# Minibinder variants against Archaeoglobus fulgidus AF_0758

The target is the uncharacterized protein AF_0758 from Archaeoglobus fulgidus.

Target sequence, possibly a single domain: NTMTEDMKRSVMSQSLEQSFKKIQYIIHSVSFGEVPSQAVEIELQGGTLTLDKSDPEFIVAFVNYTETNPSNLPCGRVPNSVPLCINLSTGRLYTACTHTGYNFSACTLNHTIGKIVYRYKDWFLTLEAGSVFSKYSNQDYSKLLYEPRILYNATLSTPGKRFLVMTIPLLDGELSIGGSGRFRFVLNEGNSNVSLISVSNLGQDFNDAYVILRGTENKDAWCRFFERSGDVFNTTLDDTKTSYRRCSNSENAMASIKLSNVHEIIVIFRQVLFST

Starting binder sequence: SDRYEIRVRTNDPWLARIIALEIKYLAYRMGYENTAVMEGDEVRIRFRGDPDELEEFLDAIRYIAQHFATRLAWMLGKPTPEITVTVHTEDS

All structures and outcomes described here come from computation, and none from laboratory measurement.

Candidate 1. E22L + R29Q changes the binder's first helix, where E22 forms a hydrogen bond with target H28 and a salt bridge with target R149, and R29 rests against target Y25. Predicted affinity is far lower than for the starting design, which remains the current lead. No reliable binding arrangement emerges. Leucine cannot make glutamate's polar contacts, a plausible cause, although R29Q may contribute.

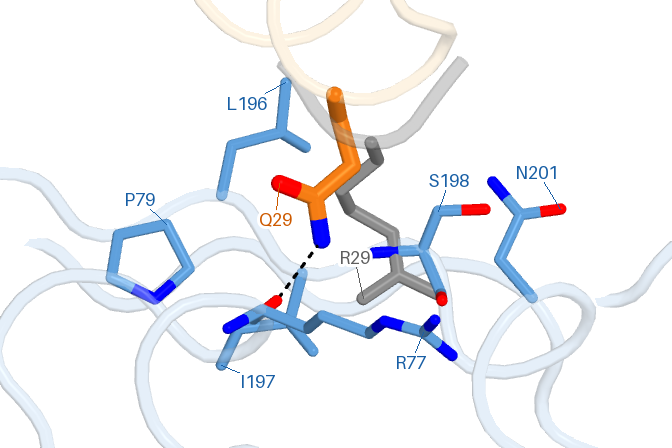
R29Q near target L196, I197 and S198, with the earlier binder overlaid on the new pose (old side chain gray, new orange, target residues blue). Dashes in these pictures mark polar contacts in a single prediction; only those that persist from model to model count as bonds in the text.

Candidate 2. E22W alone replaces the binder glutamate that pairs with target H28 and R149. The modelled interface deteriorates sharply, and the mutation is dropped. The binder's placement is uncertain, but a bulky, uncharged ring probably suits these polar partners poorly.

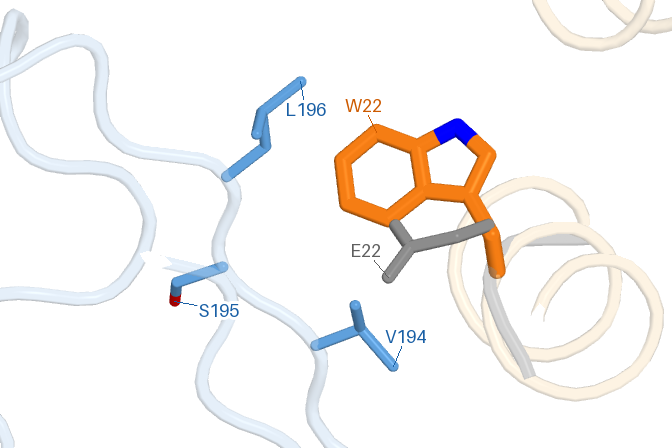
E22W with target V194, S195 and L196, the earlier binder superimposed on the new pose.

Candidate 3. K24Q + R29E removes two positive charges from the binder's first helix: K24 hydrogen-bonds to the backbone of target I150, and R29 lies against target Y25. This candidate comes out far ahead in the prediction and becomes the current lead. E29 forms a salt bridge with target K21, while binder Q24 has no persistent contact. Binder Y25 also gains hydrogen bonds to target Q24 and the target E147 backbone. Placing an acid near a target lysine likely helps, though the two mutations are not separated.

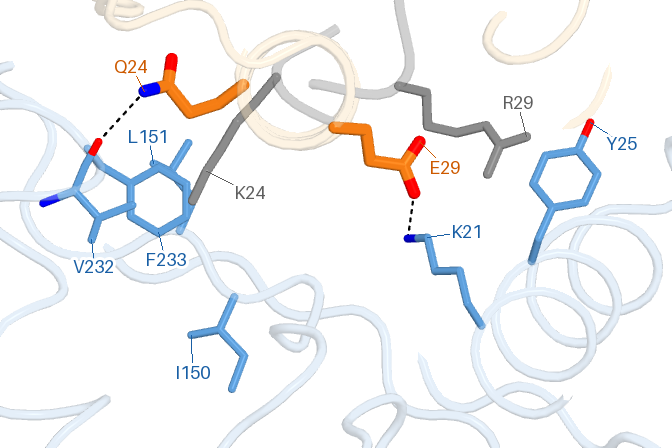
K24Q + R29E among target K21, Y25, I150 and L151.

Candidate 4. A36L + E39R alters the binder's second strand, where A36 makes no consistent contact and E39 touches target S157. By the model, the result is much less likely to bind, so the current lead stands. Without a dependable structure, contacts cannot show whether the added bulk or the charge reversal is responsible.

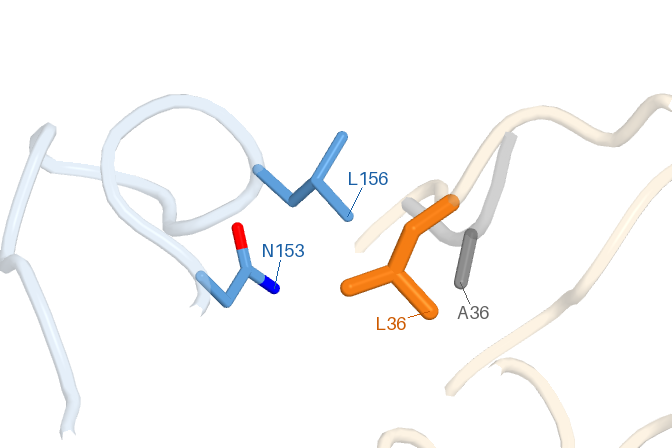
A36L beside target N153 and L156, with the earlier binder overlaid on the new pose.

Candidate 5. Q24K + F68Y restores lysine at binder position 24, presently without a stable partner, and adds a hydroxyl to F68, which meets target F32 from the second helix. The modelled interaction gets much weaker, and neither mutation is kept. The complex cannot be modelled reliably. Since the starting design accommodates K24, a polar group in the aromatic contact is the likelier problem, but this is unproven.

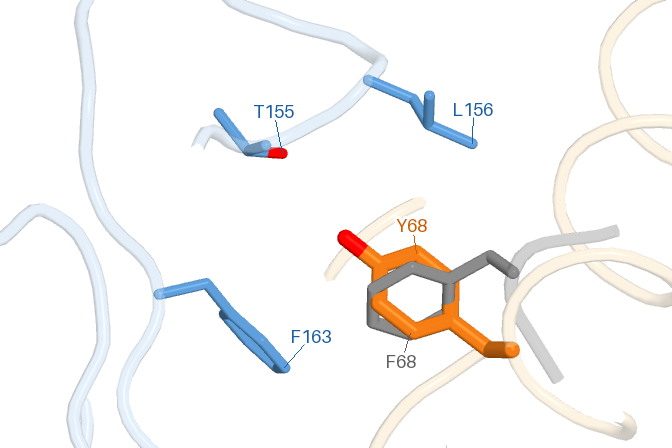
F68Y with target T155, L156 and F163, the earlier binder superimposed on the new pose.

Candidate 6. M75Q replaces a methionine in the binder's second helix that sits against target F32, V194 and R270. Predicted affinity is much lower, leaving the current lead unchanged. The new arrangement is uncertain. Glutamine is similar in size but polar, which suggests that this site needs hydrophobic packing.

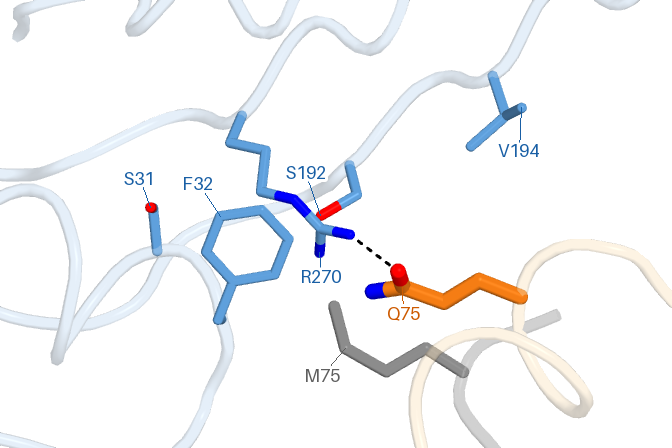
M75Q near target F32, V194 and R270.

Candidate 7. A36I + T70K changes two binder residues with no regular target contact, in the second strand and second helix respectively. The modelled interface improves, and both mutations are carried forward. I36 packs against target A154 and makes a backbone hydrogen bond with target T155, whereas K70 finds no steady partner. Beta-branched isoleucine favors strand geometry and may stabilize pairing with the target strand, although it is not tested alone.

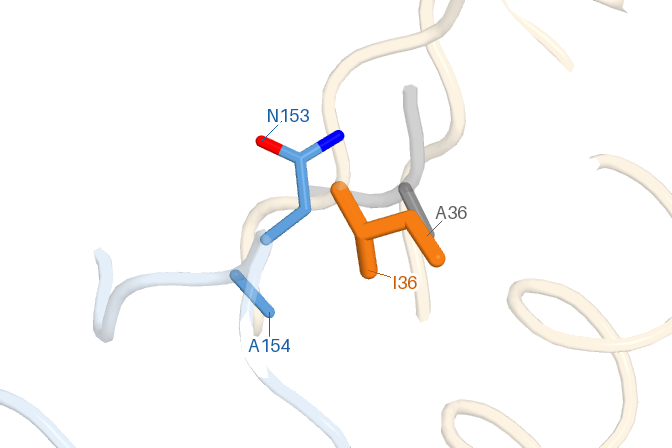
A36I beside target N153 and A154.

Candidate 8. Y25Q + N34Q affects binder Y25, which hydrogen-bonds to target Q24 and the target E147 backbone while covering target E147 through R149, and binder loop residue N34, which has a backbone hydrogen bond to target N153. The candidate comes out behind in the prediction and is set aside. Q25 retains only the packing against target R149, and Q34 disengages. Losing the broad ring, the loop bond or both could explain the decline.

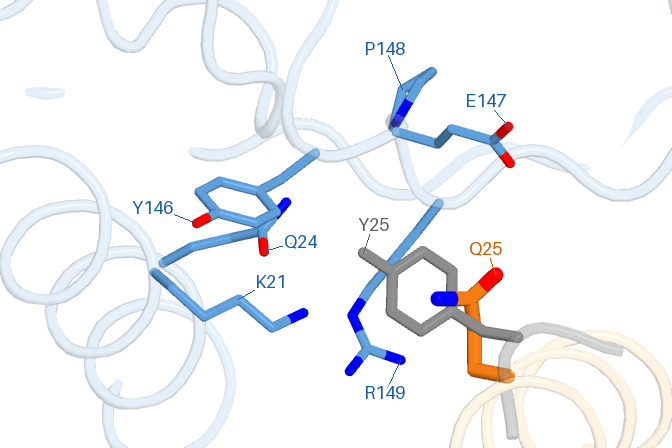
Y25Q among target Q24, E147, P148 and R149.

Candidate 9. M38E + R71N changes two separate parts of the binder. M38 pairs through its backbone with target T155 and S157 and lies against target L156 and F163, while R71 bonds to the target F32 backbone and touches target G33 and E34. The modelled interaction becomes far weaker, and the current lead is retained. No trustworthy pose results. A charge beside two hydrophobic side chains is probably costly, though shortening R71 may also matter.

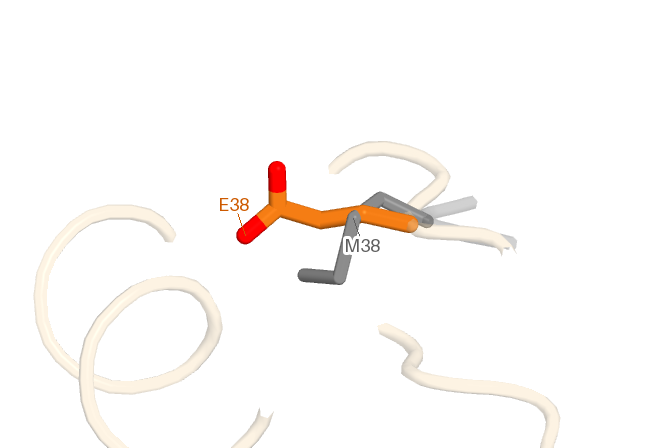
M38E with the earlier binder overlaid on the new pose and no target residue near enough to draw.

Candidate 10. Y25H + M38F puts a smaller ring at binder position 25, which contacts target Q24 and E147 through R149, and introduces a ring at position 38, next to target L156 and F163. Predicted affinity is lower, so both are discarded. H25 hydrogen-bonds to target R149 but lacks tyrosine's other partners. F38 reaches target L151, A154 and F163 but gives up target L156 and the bonds to target S157. Either set of losses may outweigh the new contacts.

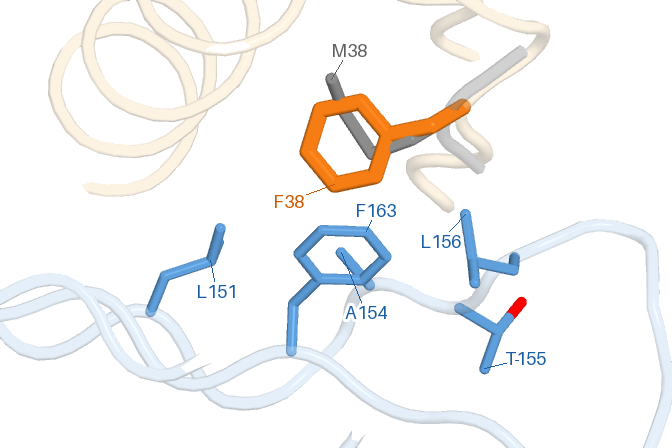
M38F among target L151, A154, T155, L156 and F163.

Candidate 11. I18L + M38I exchanges hydrophobic residues at binder I18, which touches target I268 from the first helix, and M38, which rests on target L156 and F163. The modelled interaction gets stronger, making this the current lead. L18 contacts both target I266 and I268, and I38 preserves the packing and strand pairing. Broader hydrophobic contact and a strand-favoring side chain may each help. The gain comes despite binder E22 losing its salt bridge to target R149.

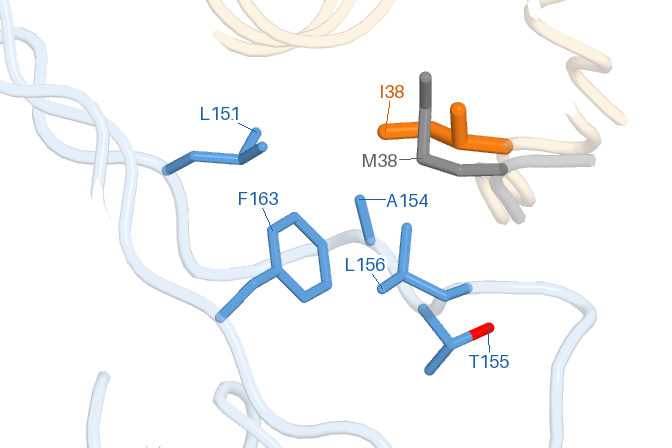
M38I with target T155, L156 and F163.

Candidate 12. I38T + M75Y introduces hydroxyl groups at binder I38, against target L156 and F163, and M75, against target F32, I268 and R270. The candidate falls far behind in the prediction and is not kept. Its binding geometry is unresolved. Threonine offers less hydrophobic surface and tyrosine may be too bulky, but their effects cannot be distinguished.

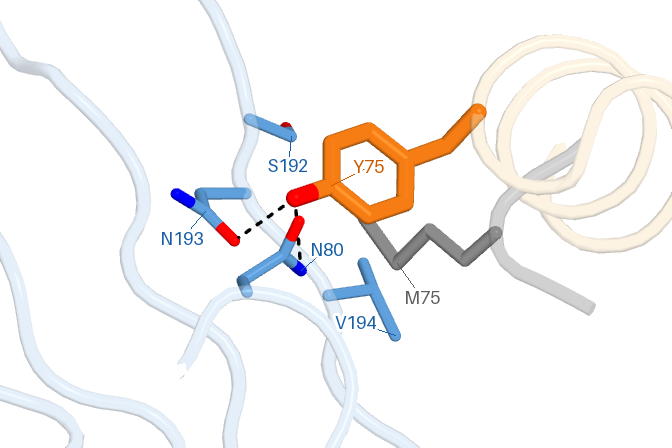
M75Y near target S192, N193 and V194, the earlier binder superimposed on the new pose.

Candidate 13. K70H + R71H replaces neighboring basic residues on the binder. K70 now touches target E34, while R71 meets target F32 and G33 and forms a salt bridge with target E189, close to the like charge of target R270. The modelled interface deteriorates, and the current lead holds. H70 hydrogen-bonds to target E34, and H71 to the target F32 backbone. These shorter, mostly neutral side chains may not compensate for the missing salt bridge.

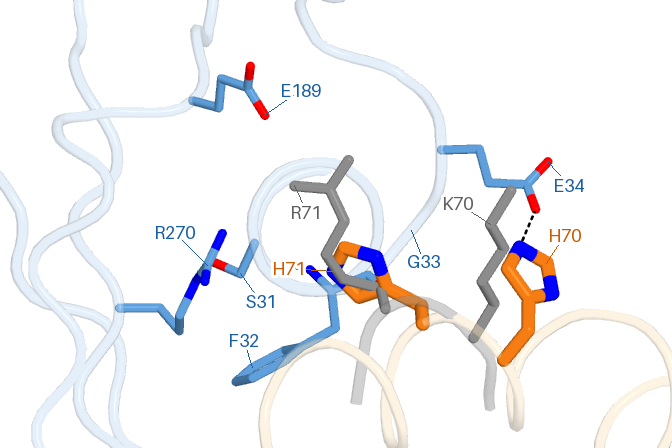
K70H + R71H among target F32, E34, E189 and R270.

Candidate 14. Q66Y + L76V modifies the binder's second helix, where Q66 grazes target E34 and L76 contacts target L196. The model rates this candidate less likely to bind, and it is dropped. Y66 makes no lasting contact, and V76 still reaches target L196. Binder W14 loses target I266 and binder H67 loses its backbone bond to target E34, but the mutated residues' own contacts offer no clear explanation.

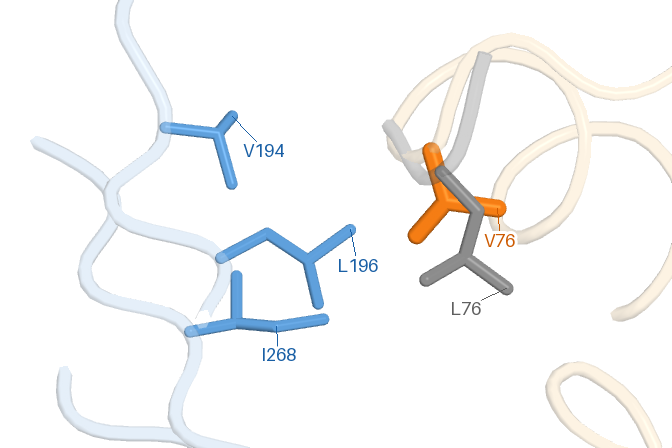
L76V beside target V194, L196 and I268.

The best design overall is candidate 11, which carries I18L + K24Q + R29E + A36I + M38I + T70K and has far higher predicted affinity than the start.

Final binder sequence: SDRYEIRVRTNDPWLARLIALEIQYLAYEMGYENTIVIEGDEVRIRFRGDPDELEEFLDAIRYIAQHFAKRLAWMLGKPTPEITVTVHTEDS

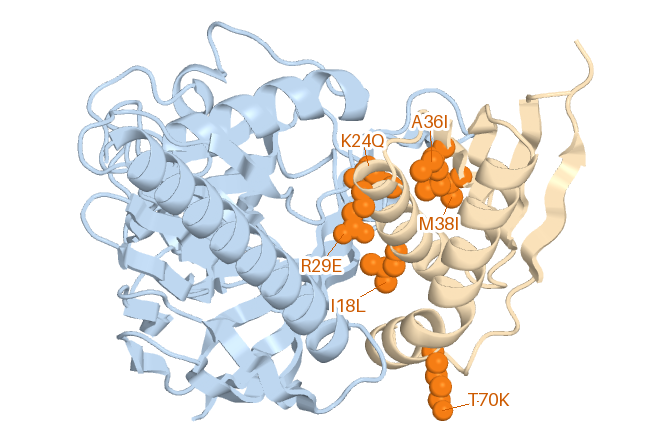
The final complex, with the target pale blue, the binder pale orange and side chains that differ from the start as orange spheres.

The predictions favor a binder that engages this target through two helices and a strand. On the first helix, hydrophobic W14, L18 and L21 cover target L196, I266, I268 and V165. Polar contacts follow: binder E22 meets target H28, binder Q24 bonds to the target backbone around Y152, binder Y25 lays its ring across target E147 and R149, and acidic E29 pairs with target K21. On the strand, the model favors isoleucines at 36 and 38, which cover target A154, L156 and F163 while their backbones pair with target T155 and S157. On the second helix, it favors nonpolar F68 and M75 around target F32, and a long, basic R71 that reaches target E189.

The clearest things to avoid, from single mutations, are tryptophan at binder position 22 and glutamine at 75. With less certainty, because the mutations come in pairs, the predictions also disfavor smaller residues at 25 or 71, charged, polar or aromatic residues at 38, tyrosine at 68 or 75, and A36L together with E39R.